The target was the CTCK (C-terminal cystine knot) domain of Cerberus from Xenopus tropicalis. Its site was a stretch of β-strands offering hydrophobic side chains, a histidine and exposed backbone to an antibody Fv.

Target sequence: CKTLPFTQNIVHENCDRMVIQNNLCFGKCISLHVPNQQDRRNTCAHCLPSKFTLNHLALNCTGSNNVVKVVMMVEECACEAHKNN

Starting design: VH: DVQLQESGPSLVKPSQTLSLTCSVTGDSITSGLWSWIRKFPGNRLEYMGYVRDDGSTNYNPSLKSRISITRDTSKNQYYLDLNSVTTEDTATYYCANDNRFYWGQGTLVTVSA VL: DIVLTQSPATLSVTPGNSVSLSCRASQSVLIMFHWYQQKSHESPRLLIKAASFLESGIPSRFSGSGSGTDFTLSINSVETEDFGMYFCQQSLIPPFTFGGGTKLEIK

Nothing was measured at the bench, so all structures and effects on binding were a model's predictions. Binder residues carry H: (heavy chain) or L: (light chain), and target residues have no prefix. Numbering runs sequentially along each chain.

Introducing H:N99D and L:S91G into the starting design raised its predicted affinity. H:Asp99, in CDR-H3, kept the asparagine's backbone pairing with Leu54 but traded a further hydrogen bond there for packing on Leu54 and a hydrogen bond to His56, a natural partner for a carboxylate. Position L:91, in CDR-L3, only grazed the target before and after. Both substitutions were carried forward, their separate effects unknown.

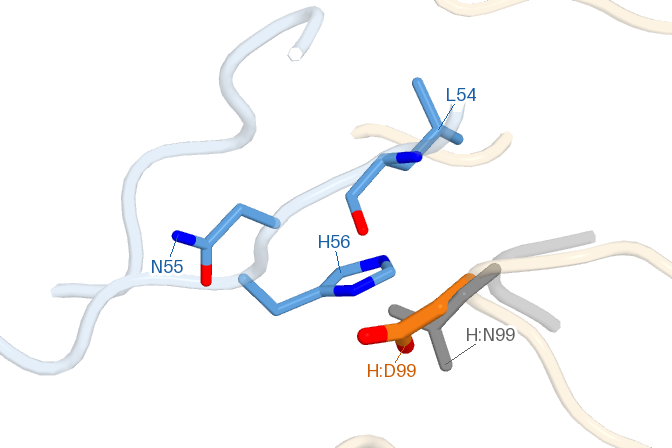
H:N99D beside Leu54, Asn55 and His56, with the old side chain gray, the new one orange and target residues blue. Each close-up shows one of several predicted models, with close polar atoms joined by dashes; the discussion ignores those that don't recur across predictions.

The L:G91Y mutant performed far worse than the running best in the model. The glycine had only brushed His56 and Val70, and with tyrosine the complex could not be placed reliably. The loop, as it then sat, may have lacked room for a ring.

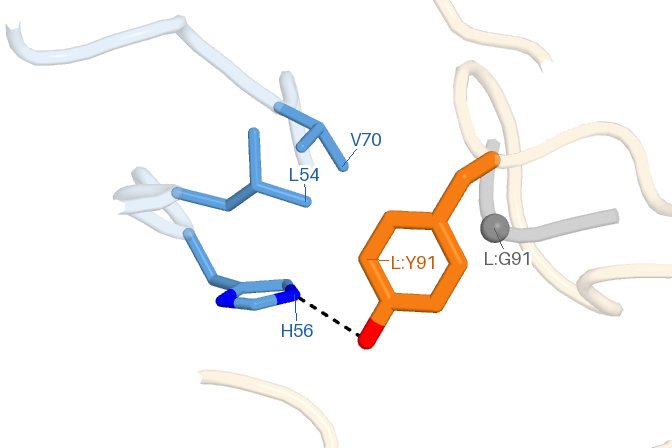
L:G91Y with target Leu54, His56 and Val70.

With H:R52M and L:F96N, predicted binding deteriorated. In CDR-H2, the hydrogen bond from H:Arg52 to the His56 backbone gave way to methionine packing against His56 and Ala58. In CDR-L3, L:Phe96 had rested on His56, whereas asparagine found no lasting contact. Either loss could have been responsible.

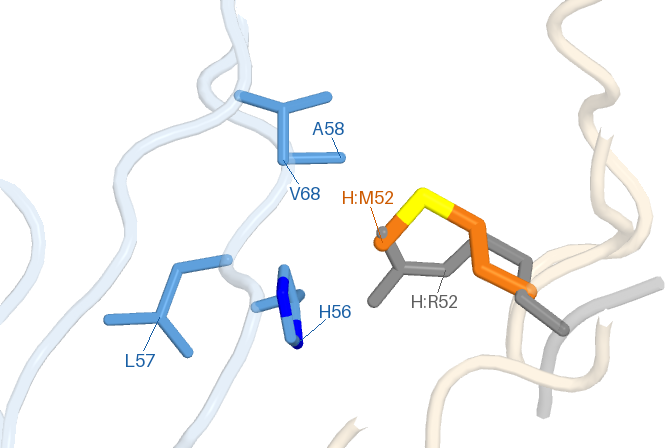
H:R52M with target His56, Leu57, Ala58 and Val68.

Computed binding strength for the mutant with H:D98N and L:G91F was far lower than for the running best. Both original residues had lain at the fringe of His56, and the mutant gave no dependable structure. Crowding at L:91 was again possible, as was a cost of removing the charge in CDR-H3.

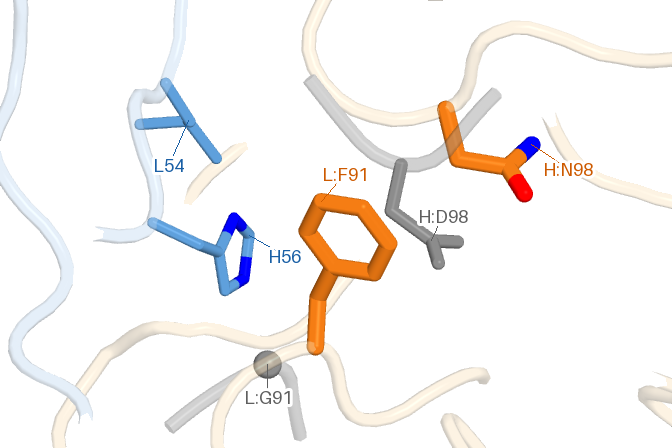
L:G91F and H:D98N with target Leu54 and His56.

H:D99F, when placed in the running best, shifted predicted binding sharply for the worse. The aspartate had paired with Leu54 and hydrogen-bonded to His56, while the mutant's placement was uncertain. A phenyl ring could not make that bond to histidine and was perhaps too bulky so near the strand.

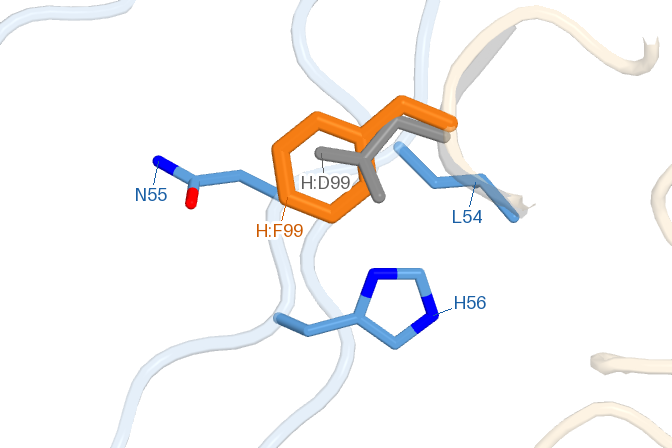
H:D99F laid onto the earlier design's pose, with target Leu54, Asn55 and His56.

After H:D99F together with H:R100Y, the modelled interface was plausibly much less stable. This mutant also removed H:Arg100, which had leaned on Thr53 and formed a salt bridge with Glu75, a pairing unavailable to neutral tyrosine. No trustworthy arrangement emerged to show any new contacts.

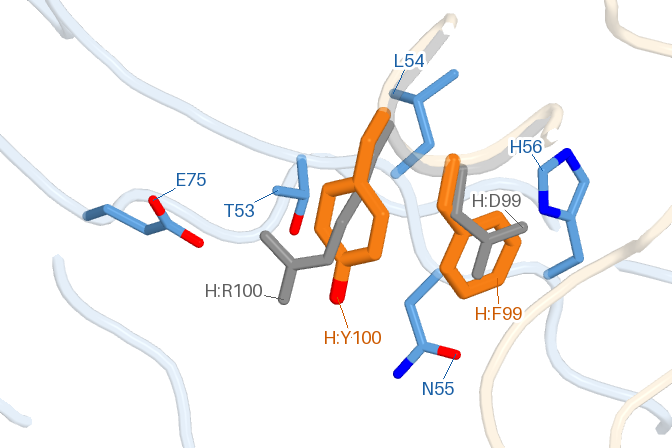
H:D99F and H:R100Y laid onto the earlier design's pose, with target Thr53, Leu54, His56 and Glu75.

Introducing L:K49R and L:F96G greatly lowered the expected affinity. The framework residue L:Lys49 had lain against Phe52 and hydrogen-bonded to its backbone, and L:Phe96 had packed against His56. The mutant could not be positioned with confidence. Glycine may have left a cavity, or arginine's broader tip may have fitted poorly.

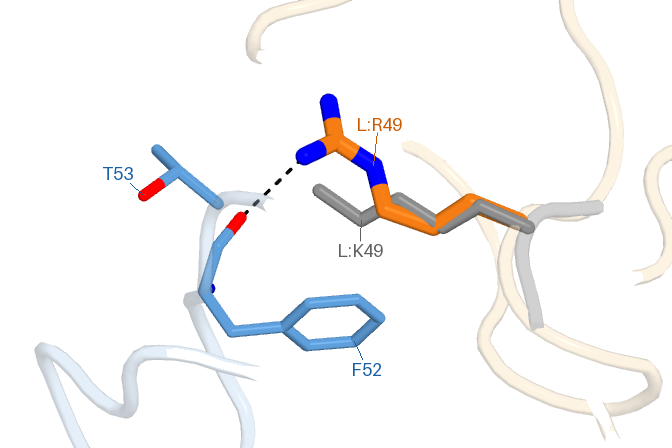
L:K49R with target Phe52 and Thr53.

The L:P94T mutant was predicted to perform better than the running best and replaced it. The CDR-L3 proline had made no consistent contact, but threonine packed against Val68, paired with it backbone to backbone and added another hydrogen bond to its main chain. Unlike proline, threonine has a backbone NH and a hydroxyl, which probably let the loop join the strand's edge. The binder shifted: L:Leu92 paired with the Val70 backbone and met Lys69, L:Met32 reached Met72, and H:Asp99 let go of Leu54 and His56.

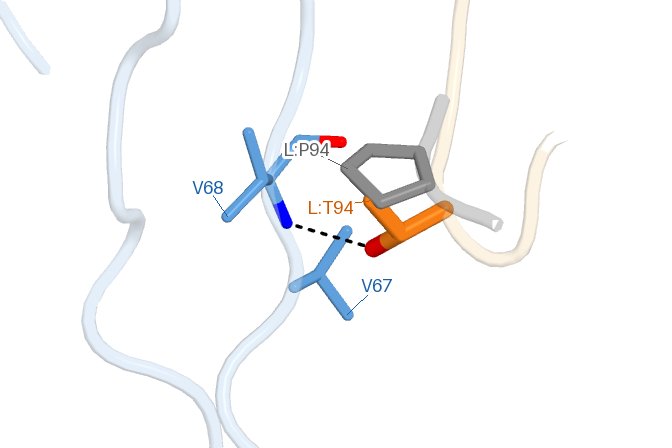
L:P94T with target Val67 and Val68, the old binder laid onto the new pose.

With L:F96Y, modelled binding deteriorated. Phenylalanine had packed against His56 and Val70, whereas tyrosine only skimmed His56. The binder moved, restoring the H:Asp99 contacts but losing those just gained by L:Leu92 and L:Met32. The added hydroxyl apparently did not suit the newer arrangement.

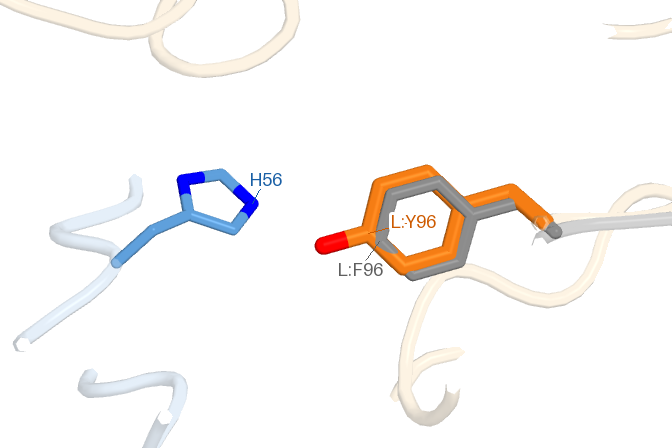
L:F96Y with target His56, the old binder laid onto the new pose.

Predicted binding strength for L:G91Y, now made alongside L:Thr94, was higher than for the running best, and the substitution was kept. Where glycine had hardly reached Val70, tyrosine packed against Leu54, His56 and Val70 and hydrogen-bonded to His56. L:Met32 moved from Met72 to Val70, while H:Phe101 left Leu54 and L:Phe96 left His56. The same substitution had fared very badly earlier, so the shift that came with L:P94T had probably made room for the ring.

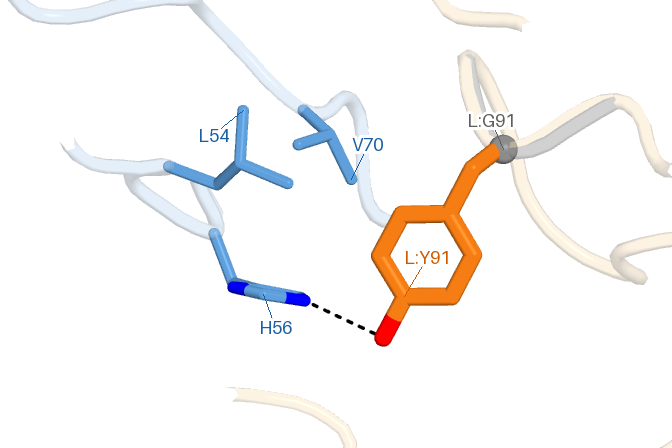
L:G91Y beside target Leu54, His56 and Val70.

L:L30E and L:M32I, when placed in CDR-L1, shifted predicted binding favorably, and both were carried forward. L:Leu30 had lacked a stable partner, but glutamate formed a salt bridge with Lys69. Isoleucine retained the methionine's contact with Val70 and gave up Leu54. The new charge pair was a plausible source of the gain, though neither substitution was tried alone.

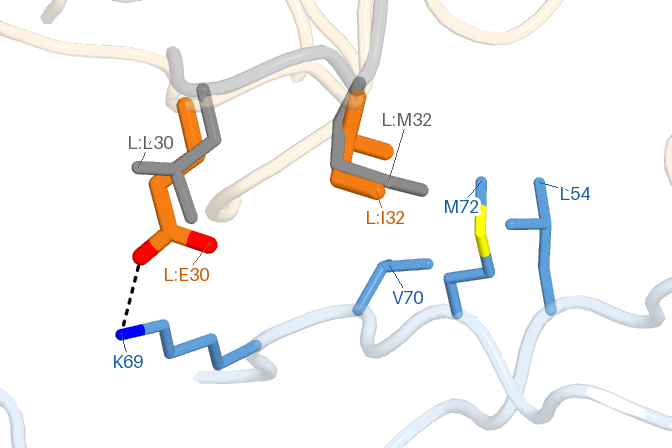
L:M32I and L:L30E with target Leu54, Lys69, Val70 and Met72.

After H:Y50I and L:F53L, the computed interface was plausibly less stable. In CDR-L2, L:Phe53 had covered Pro49 and Phe52; leucine covered Leu48 and Pro49, giving up the aromatic pairing. Position H:50 stayed marginal, but H:Asn58 lost its hydrogen bonds and packing with Asn66. New His56 contacts from H:Arg52 and L:Phe96 apparently did not compensate.

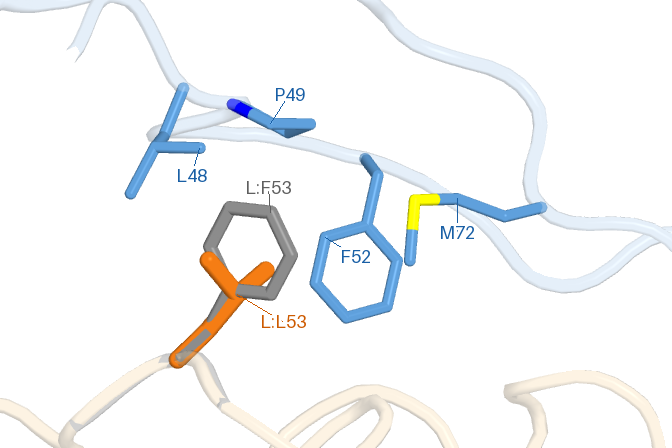
L:F53L with target Leu48, Pro49, Phe52 and Met72, the old binder laid onto the new pose.

Introducing L:Y91M lowered the predicted affinity. Methionine merely brushed Val70, losing the tyrosine's broad packing and its hydrogen bond to His56, although L:Phe96 regained that histidine. A flexible hydrophobic chain seemed a poor substitute for a flat ring with a polar tip.

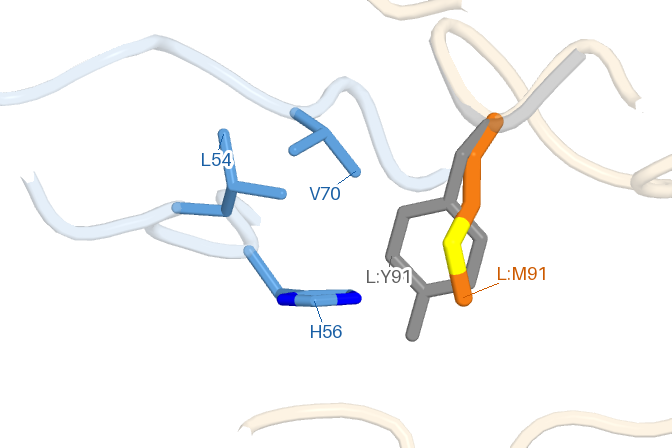
L:Y91M with target Leu54, His56 and Val70.

The L:Y91T mutant performed far worse than the running best in the model. In place of the ring's contacts, threonine offered only a hydrogen bond from its backbone to His56. The binder shifted, with H:Asp99 returning to Leu54 and His56 and H:Asn58 leaving Asn66. The short, branched side chain probably could not span the patch.

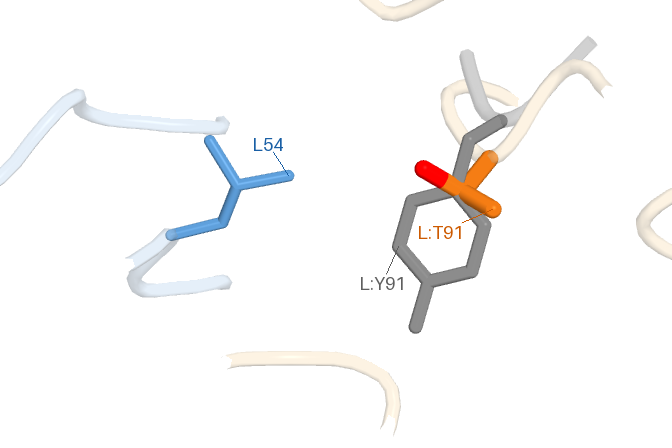
L:Y91T with target Leu54, the old binder laid onto the new pose.

With L:L92F, predicted binding held steady, and leucine stayed. Phenylalanine preserved the packing on Lys69 and the backbone pairing with Val70, which needs no particular side chain. The L:Glu30 salt bridge disappeared, as did the contacts of L:Tyr91 with Leu54 and L:Ile93 with Lys69. The contacts did not explain why these losses cost so little.

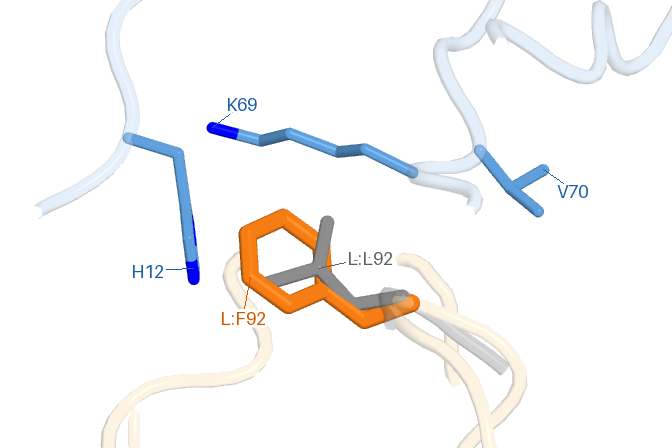
L:L92F with target His12, Lys69 and Val70.

Computed binding strength for the L:T94I mutant was lower than for the running best. Isoleucine kept the backbone pairing and packing with Val68 but, lacking a hydroxyl, lost the additional hydrogen bond. H:Asn58 also lost part of its hold on Asn66. Fresh packing elsewhere on His56 and Val68 did not appear to make up for these polar contacts.

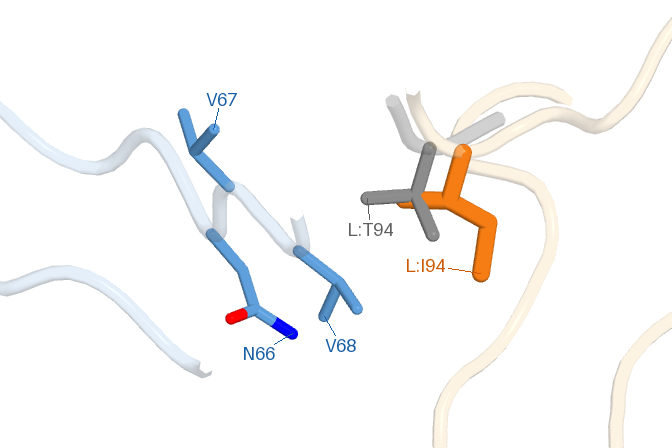
L:T94I with target Asn66, Val67 and Val68.

H:T57G, when placed in the running best, left predicted binding about where it was and was not kept. The CDR-H2 threonine had scarcely touched Asn66, whereas glycine hydrogen-bonded to it through the backbone. Greater loop flexibility may have offset that bond.

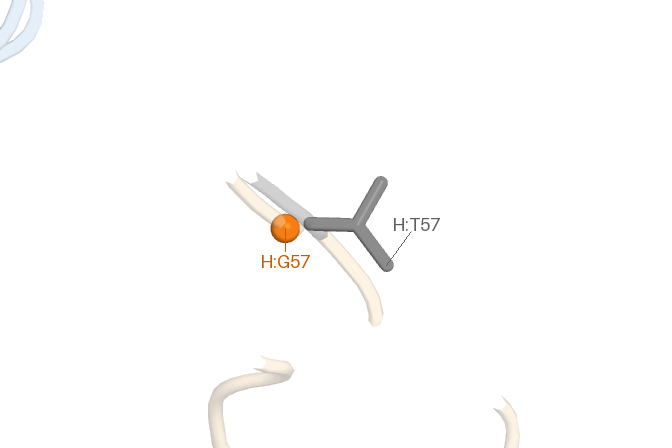
H:T57G, with no target residue near enough to be drawn.

The best design overall carried H:N99D, L:L30E, L:M32I, L:S91Y (by way of glycine) and L:P94T. It was predicted to bind far better than the starting design, with a confidently modelled interface.

Final design: VH: DVQLQESGPSLVKPSQTLSLTCSVTGDSITSGLWSWIRKFPGNRLEYMGYVRDDGSTNYNPSLKSRISITRDTSKNQYYLDLNSVTTEDTATYYCANDDRFYWGQGTLVTVSA VL: DIVLTQSPATLSVTPGNSVSLSCRASQSVEIIFHWYQQKSHESPRLLIKAASFLESGIPSRFSGSGSGTDFTLSINSVETEDFGMYFCQQYLITPFTFGGGTKLEIK

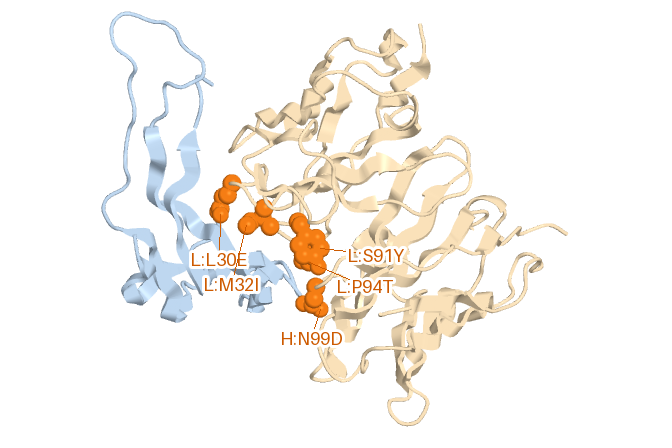
The whole final complex, with the target pale blue, the binder pale orange and side chains that differ from the start as orange spheres.

The predictions favored a binder that laid CDR-L3 along the target strand from Val68 to Val70, with backbone pairing from L:92 and L:94. Threonine served better than proline or isoleucine at L:94, while L:92 accepted leucine or phenylalanine. With that pairing in place, tyrosine was preferred at L:91, covering Leu54, His56 and Val70, and phenylalanine at L:96. Less firmly, since they were changed only in pairs, the predictions supported an acid at L:30 facing Lys69, isoleucine at L:32 on Val70, L:Lys49 and L:Phe53 around Phe52, and H:Arg52 at the His56 backbone. H:Asn58 added hydrogen bonds at Asn66. The predictions disfavored a ring at L:91 before the loop had paired with the strand, methionine or threonine in place of that ring afterward, a hydroxyl on the L:96 ring, and phenylalanine at H:99 while CDR-H3 lay against Leu54.